# Antibody Fv mutations against a Cyclobacteriaceae quorum-sensing-regulated virulence factor

The target is the quorum-sensing-regulated virulence factor from Cyclobacteriaceae, possibly a single domain of it: MRLRDTDPMPFGKYQGTPMANVPDSYLLWLYSKYKEQVAEGKEIRGDSHRVMLYIENFGVHNLKP

The starting Fv, with heavy (HC) and light (LC) chains each numbered sequentially: VH: QVQLVQSGAEVKKPGSSVKVSCKASGGSFDYLNASWVRQAPGQGLEYLGEVMLVPGNKNYNKKFKGRVTITADKSTSTAYMELSSLRSEDTAVYYCARDEERDFEDYLGIAYWGQGTMVTVSS VL: DVVMTQSPLSLPVTLGQPASISCRSSQSLVYSNGDTNLNWFQQRPGQSPRRLIYKVSNRDSGVPDRFSGSGSGTDFTLKISRVEAEDVGVYYCMQERNILPTFGQGTKLEIK

Predicted structure:
């Protein structure tokens, strides 16, 4: 199920926060961790995949540190 | 295994400022939050705010509205809390605390505490 | 802000007897995935707080099994099955939702 801006962050420090209100820098940090896992040959699944897709759909370059 | 060591006790006059440091050692620094909590004599615990050392996100208790500044220096693994415009009601033990995350997605909340720093505000 | 209310605020107990501490939140602490960031801390006299329980019912490393946590929604309980002298101190519940973390008022446990 695709995360929208109004949907709550499903886990972590900002769990329950609308996705649009999760700090960009936290999402950038989280995305970097997903990239490390993929580089290690791991598959991103479940709620982690939903968040990863949200970040990619927003555009990683649009997130500000 | 994480250890948090705070700076020493302070005696301050009303209207001045205090800056307390908290140096972290041990553990992983992949994700590091520094939280600050105070406890007035004989009273309960009161949350002041937090900073994520990387990338620097901050969250403050509105009760302190602009009087609290929390900063961090990743190169020394040290967090700082500054409280300005001190009043006698600010006399308390100030604790730094660190969150625990098991894996970068499993947030467990505050886990580790510093030894506390007594700040006495007296005229 | 989420208000955390503890009862009792003072808890005298006989050595070896059980103790029970209630914590109630002004709003639900449960996320849609079932997670609940409700933690319990012990503060012995003259010491920093120590985490006992995380996420309602999980004992932290090195915490004796006489401590247990339970509850859901807005009602949470810390139980000590057999109180020992070393259990004297103040116990706090704390919530850590996406809003400002807040503590209960504390429950002072004493041996009578």

All structures and binding effects here are model predictions, so experiments might show something different.

## Trial 1: LC N98Q

LC N98Q is inferior by the score, and the starting design remains the parent sequence. LC Asn98, in CDR-L3, has no stable contact with the target. The model cannot place the glutamine variant reliably, so contacts do not explain the drop.

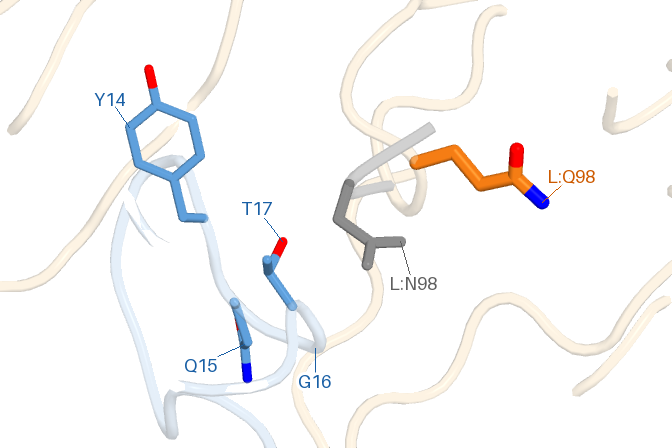
LC N98Q is overlaid on the parent's pose, with the old side chain gray, the new one orange and target Tyr14, Gln15, Gly16 and Thr17 blue. The close-ups each come from a single predicted structure, whose polar contacts are dashed; the text counts only contacts that most of the models share.

## Trial 2: HC E101W

With HC E101W, computed binding goes up sharply, and the variant becomes the parent sequence. In CDR-H3, the glutamate only grazes target Tyr26 and Trp29, whereas tryptophan rests against target Lys13. Its broad ring plausibly suits the lysine's hydrocarbon stem. HC Asp99 loses its salt bridge to that lysine, while HC Asn57 gains a hydrogen bond to target Tyr14 and LC Ile99 meets target Thr17.

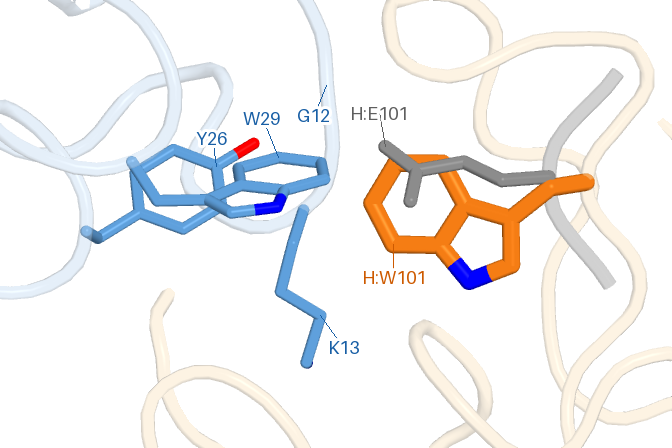
HC E101W is shown with target Gly12, Lys13, Tyr26 and Trp29.

## Trial 3: HC E105Q

HC E105Q makes the Fv less likely to bind, by the model, and is dropped. Either residue at this CDR-H3 position packs against target Phe11 and Tyr34, pairs backbone to backbone with Gly12, and hydrogen-bonds to Tyr34 and Ser48. Elsewhere, HC Asn33 loses its packing on target Lys13. The unchanged local contacts explain little, though a charged carboxylate may be the better acceptor for the target's hydroxyls.

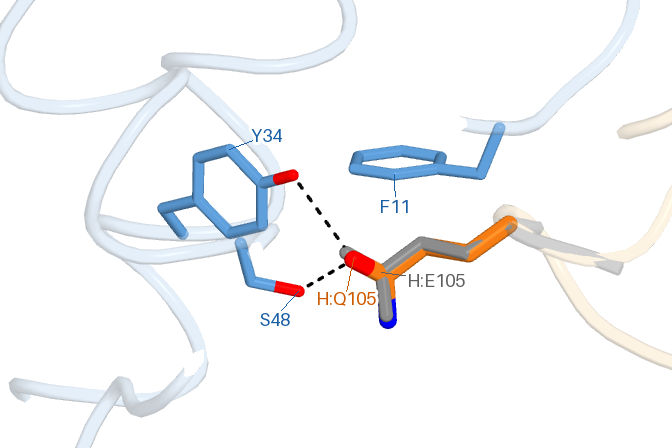
HC E105Q appears beside target Phe11, Tyr34 and Ser48.

## Trial 4: LC N37K

LC N37K is superior by the score and joins the parent sequence. The CDR-L1 asparagine scarcely reaches target Gln15. Lysine hydrogen-bonds both to that residue and to the backbone of target Gly12, which suggests that its length brings a donor within range.

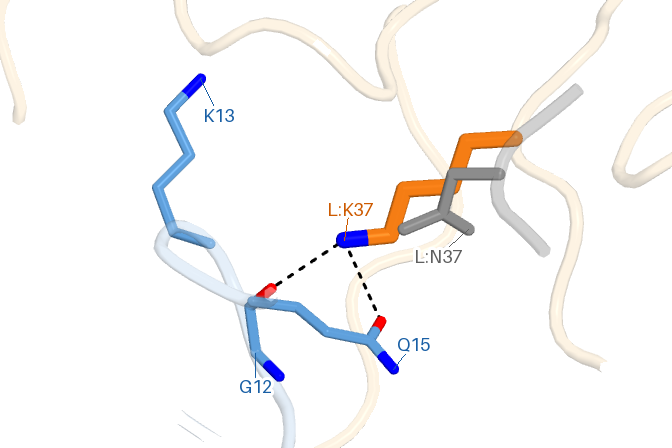
LC N37K is drawn with target Gly12, Lys13 and Gln15.

## Trial 5: HC W101E

The reversion HC W101E sends computed binding far down, so tryptophan stays. Packing on target Lys13 gives way to glancing contact with Tyr26 and Trp29. HC Pro55 also stops packing on target Trp29, as does HC Glu105 on target Tyr34. The salt bridge from HC Asp99 to target Lys13 returns, but apparently cannot make up for the ring.

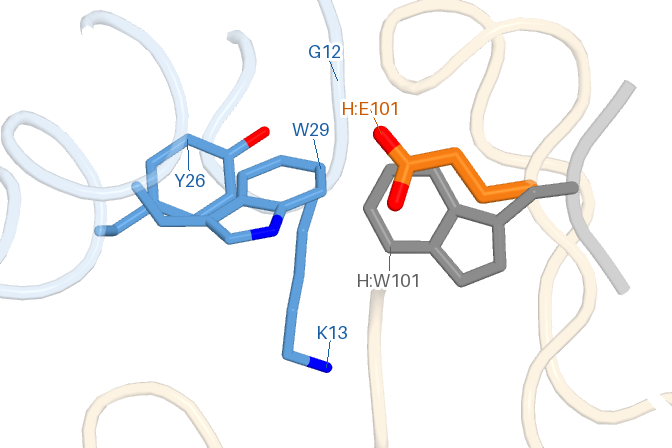
HC W101E is shown among target Gly12, Lys13, Tyr26 and Trp29.

## Trial 6: HC M52F + W101E + Y107F and LC K37R

Combining HC M52F + W101E + Y107F with LC K37R gives a variant far inferior by the score, and the parent sequence stands. In CDR-H2, HC Phe52 packs on target Lys13 and Tyr14, where methionine meets Tyr26. HC Glu101 hydrogen-bonds to target Tyr26 but gives up the packing on Lys13. In CDR-H3, HC Phe107 keeps the tyrosine's packing without its hydrogen bond to target Lys13, while LC Arg37 bonds as lysine does. Given trial 5, losing HC Trp101 probably accounts for much of the drop.

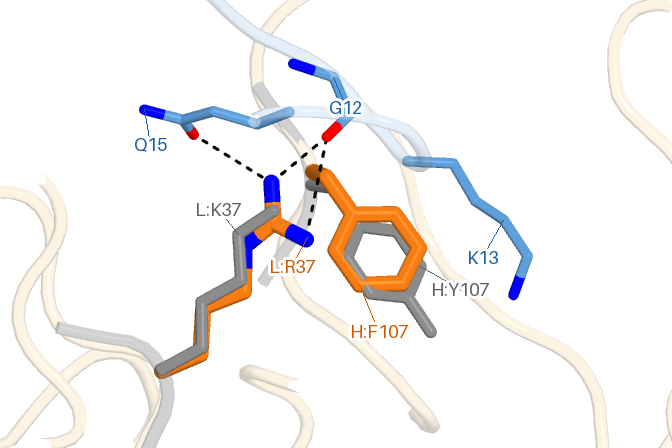
LC K37R and HC Y107F appear with target Gly12, Lys13 and Gln15.

## Trial 7: HC E105D + Y107F and LC Y31F + D35N

With HC E105D + Y107F and LC Y31F + D35N, the Fv is much less likely to bind, by the model, and the set is discarded. HC Asp105 keeps only target Phe11, losing the glutamate's links to Gly12, Tyr34 and Ser48. Both phenylalanines preserve packing but shed hydrogen bonds, HC Phe107 to target Lys13 and LC Phe31, in CDR-L1, to the backbone of target Gln15. Nearby, LC Asn35 turns a faint contact with target Gln15 into a hydrogen bond. The shortened HC residue 105 is a likely contributor, though this trial does not isolate it.

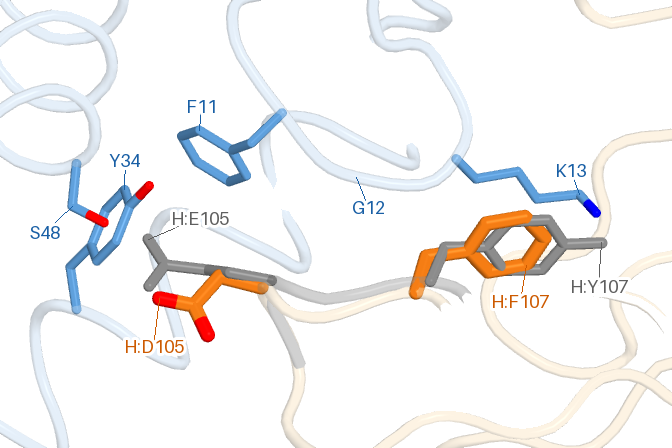
HC E105D + Y107F is drawn with target Phe11, Gly12, Lys13, Tyr34 and Ser48.

## Trial 8: HC P55L

HC P55L leaves computed binding about level, and the parent sequence keeps proline. This CDR-H2 position shifts from packing on target Ser25 and Trp29 to Tyr26 and Trp29, and HC Trp101 also picks up target Tyr26. Leucine is a reasonable partner for aromatic rings, but alone it brings no clear gain.

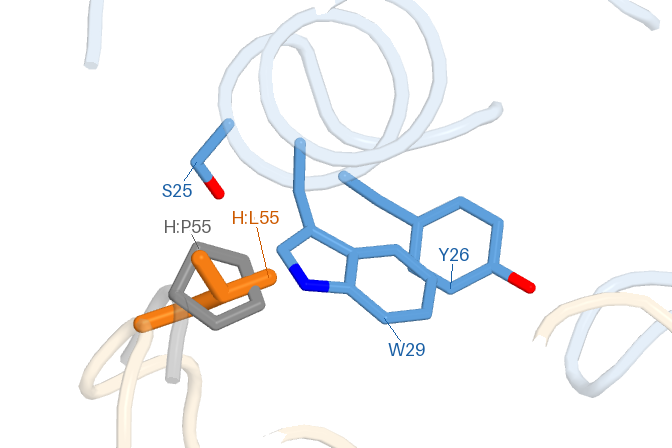
HC P55L sits beside target Ser25, Tyr26 and Trp29.

## Trial 9: HC D30N + N33P + N57G + Y107R

HC D30N + N33P + N57G + Y107R is far inferior by the score and is not kept. In the parent's CDR-H1, HC Asp30 forms a salt bridge with target Lys33 and HC Asn33 brushes target Lys13. HC Asn57 contacts target Tyr14 and Pro23, and HC Tyr107 lies on target Gly12 and Lys13.

The variant's placement is too uncertain to assign new contacts. Removing an acid, putting arginine near a lysine, and altering loop flexibility with proline and glycine could each be costly.

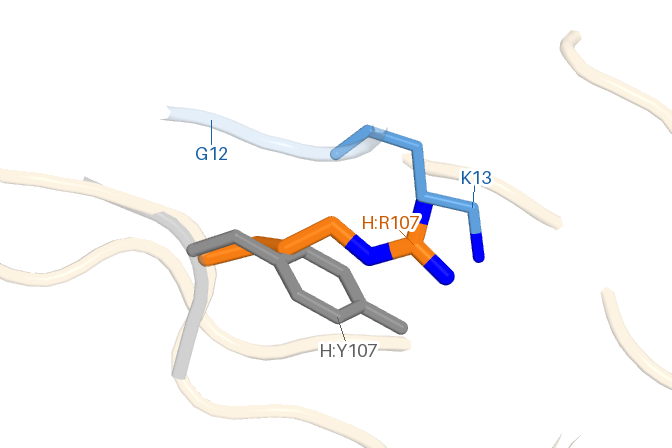
HC Y107R is overlaid on the parent's pose near target Gly12 and Lys13.

## Trial 10: HC N33V + P55L and LC Y31F + I99L

Together, HC N33V + P55L and LC Y31F + I99L make the Fv more likely to bind, by the model, and all enter the parent sequence. HC Val33 packs on target Lys13, which asparagine only skims. HC Leu55 and Trp101 reach target Tyr26, as in trial 8. LC Phe31 stays against target Gln15 and Gly16 without the tyrosine's hydrogen bond, and LC Leu99, in CDR-L3, packs on target Tyr14 as isoleucine does.

Added nonpolar packing may explain the gain. Since HC P55L alone is neutral, the other mutations or their combination probably matter, but none can be singled out.

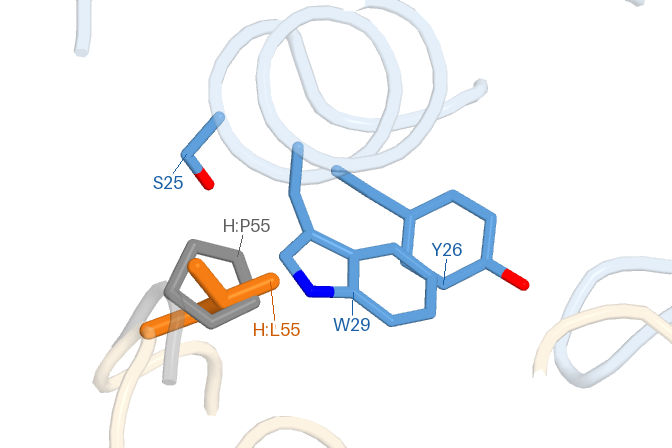
HC P55L is shown with target Ser25, Tyr26 and Trp29.

## Trial 11: HC L32D + D99N and LC D35N + K37N

HC L32D + D99N with LC D35N + K37N is about even by the score, so the parent sequence is unchanged. HC residue 32, in CDR-H1, has no lasting target contact in either form, and HC Asn99 gains only a light touch on target Lys13. LC Asn35 hydrogen-bonds to target Gln15, as the parent's aspartate now does. LC Asn37 loses the lysine's bonds to target Gly12 and Gln15, while HC Asp30 gains one to target Trp29. The other changes may offset the lost lysine, or it may matter less here than in trial 4.

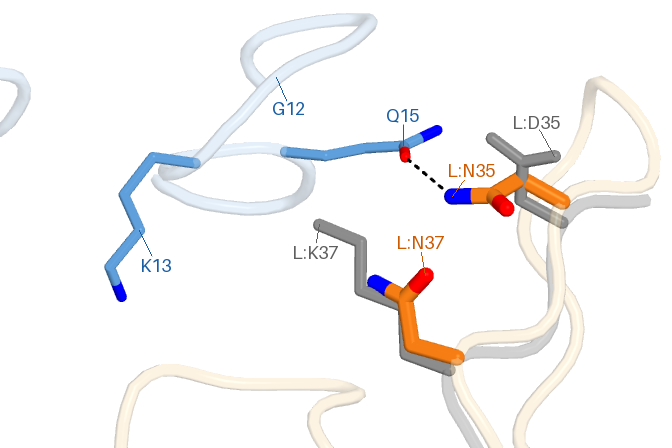
LC D35N + K37N appears with target Gly12, Lys13 and Gln15.

## Trial 12: HC E105D

With HC E105D alone, computed binding goes down, and glutamate is retained. Aspartate still meets target Phe11 but loses the packing on Tyr34, the hydrogen bonds to Tyr34 and Ser48, and the backbone pairing with Gly12. The charge is the same, so the missing methylene is the likely cause. Together with trial 3, this suggests that both reach and charge count.

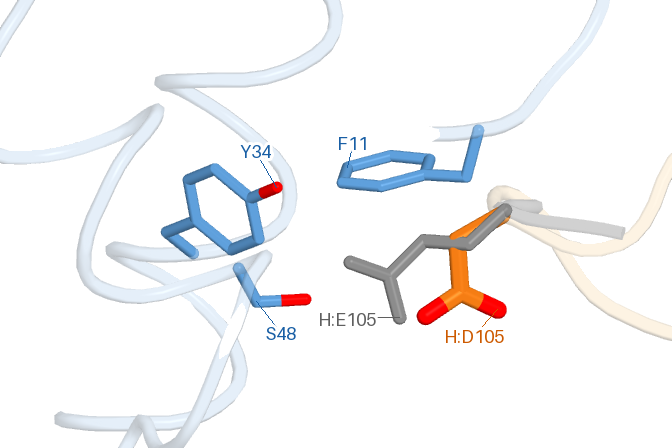
HC E105D is drawn beside target Phe11, Tyr34 and Ser48.

## Trial 13: HC E50D + N57D + F104W and LC L99F

The variant carrying HC E50D + N57D + F104W and LC L99F is far less likely to bind, by the model, and is set aside. In CDR-H2, HC Asp50 keeps the salt bridge to target Lys13, and HC Asp57 stays on target Pro23 while its hydrogen bond moves from Ser25 to Tyr14. In CDR-H3, HC Trp104 lies against target Trp29, Leu30, Lys33, Tyr34 and Gln37, just as phenylalanine does. LC Phe99 remains on target Tyr14. Such similar contacts do not explain the large loss, although the bulkier rings or shorter acid might fit less well.

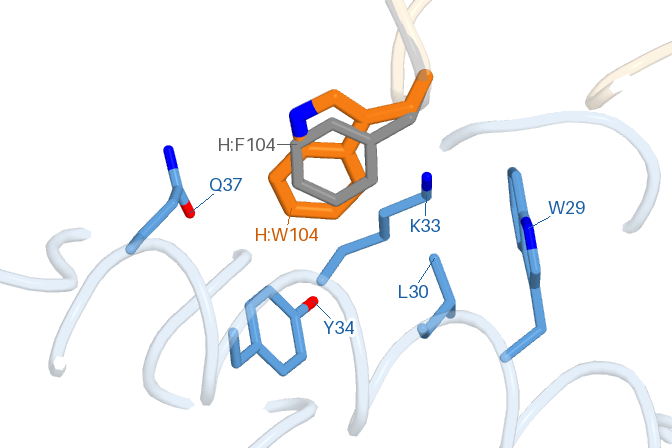
HC F104W is shown with target Trp29, Leu30, Lys33, Tyr34 and Gln37.

## Trial 14: HC D99N

HC D99N makes little difference to computed binding and is not carried forward. Neither residue holds a steady target contact from this CDR-H3 position, though HC Asp30 gains a hydrogen bond to target Trp29. With HC Trp101 present, the charge that originally pairs with target Lys13 seems dispensable.

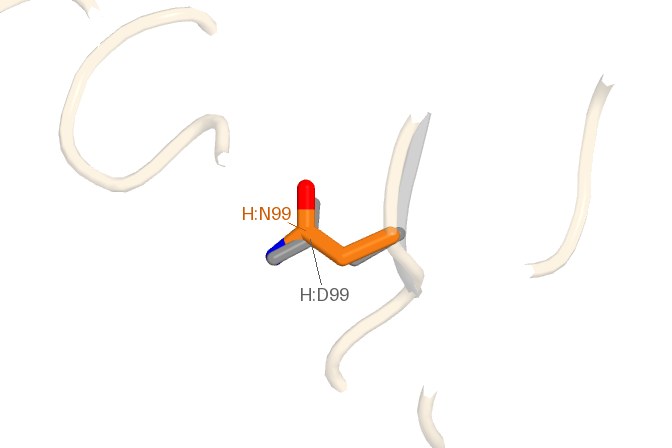
HC D99N is shown with no target residue near enough to draw.

## Trial 15: LC K37V

LC K37V is inferior by the score, so the parent sequence keeps lysine. Short, nonpolar valine cannot reproduce the hydrogen bonds to target Gln15 and the Gly12 backbone. Their loss plausibly outweighs new packing between HC Met52 and target Tyr14, although trial 11 tolerates the same loss with asparagine and accompanying mutations.

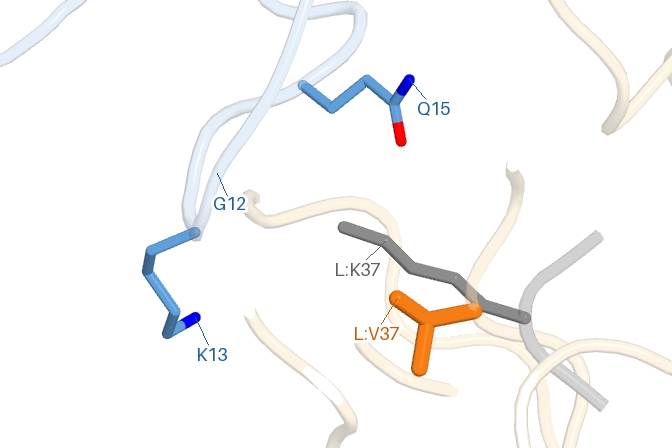
LC K37V appears near target Gly12, Lys13 and Gln15.

## Trial 16: HC V54R

HC V54R leaves the Fv about as likely to bind, by the model, and is not adopted. The CDR-H2 valine has no consistent target contact and arginine only grazes target Trp29, which suggests a peripheral position.

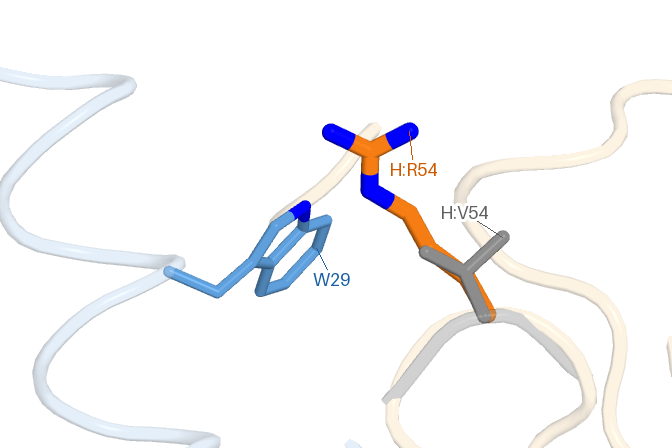
HC V54R is drawn with target Trp29.

## HC N33V + P55L + E101W and LC Y31F + N37K + I99L

The best design overall comes from trial 10 and includes the mutations of trials 2 and 4. It is far superior to the start by the score, and its interface is predicted with confidence.

Its sequence: VH: QVQLVQSGAEVKKPGSSVKVSCKASGGSFDYLVASWVRQAPGQGLEYLGEVMLVLGNKNYNKKFKGRVTITADKSTSTAYMELSSLRSEDTAVYYCARDEWRDFEDYLGIAYWGQGTMVTVSS VL: DVVMTQSPLSLPVTLGQPASISCRSSQSLVFSNGDTKLNWFQQRPGQSPRRLIYKVSNRDSGVPDRFSGSGSGTDFTLKISRVEAEDVGVYYCMQERNLLPTFGQGTKLEIK

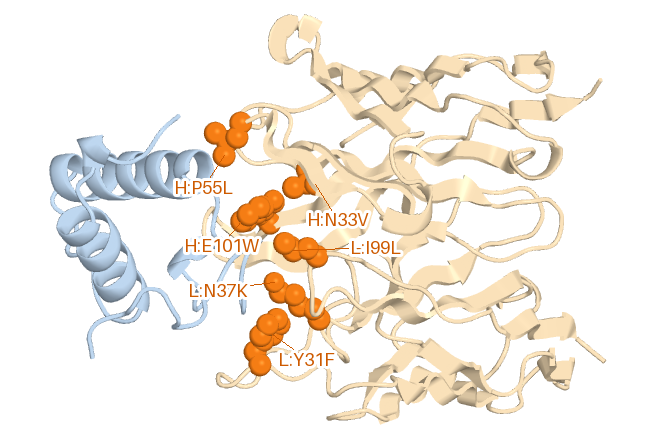
The whole final complex shows the target in pale blue and the Fv in pale orange, with side chains that differ from the start as orange spheres.

## What the predictions favor

The predictions favor surrounding target Lys13 with nonpolar surface from HC Trp101, Val33 and Tyr107, while HC Glu50 pairs with its charge. Tryptophan at HC 101 has the strongest support from single mutations. HC 105 does best as glutamate, reaching target Tyr34 and Ser48, and LC 37 generally benefits from a long donor such as lysine for target Gly12 and Gln15.

On the target's helical surface, HC Phe104 supplies an aromatic ring, HC Tyr31, Met52 and Leu55 cover target Tyr26 and Trp29, and HC Asp30 pairs with target Lys33. Along the target's Tyr14 to Gly16 loop, LC Phe31 and Leu99 provide packing and LC Asn33 and Asp35 provide hydrogen bonds. The individual value of these contacts is less certain.

The model disfavors glutamate at HC 101, aspartate or glutamine at HC 105, valine at LC 37 and, for unclear reasons, glutamine at LC 98. Stacked conservative mutations at the interface also call for caution, since predicted binding can fall steeply even when the contacts look preserved.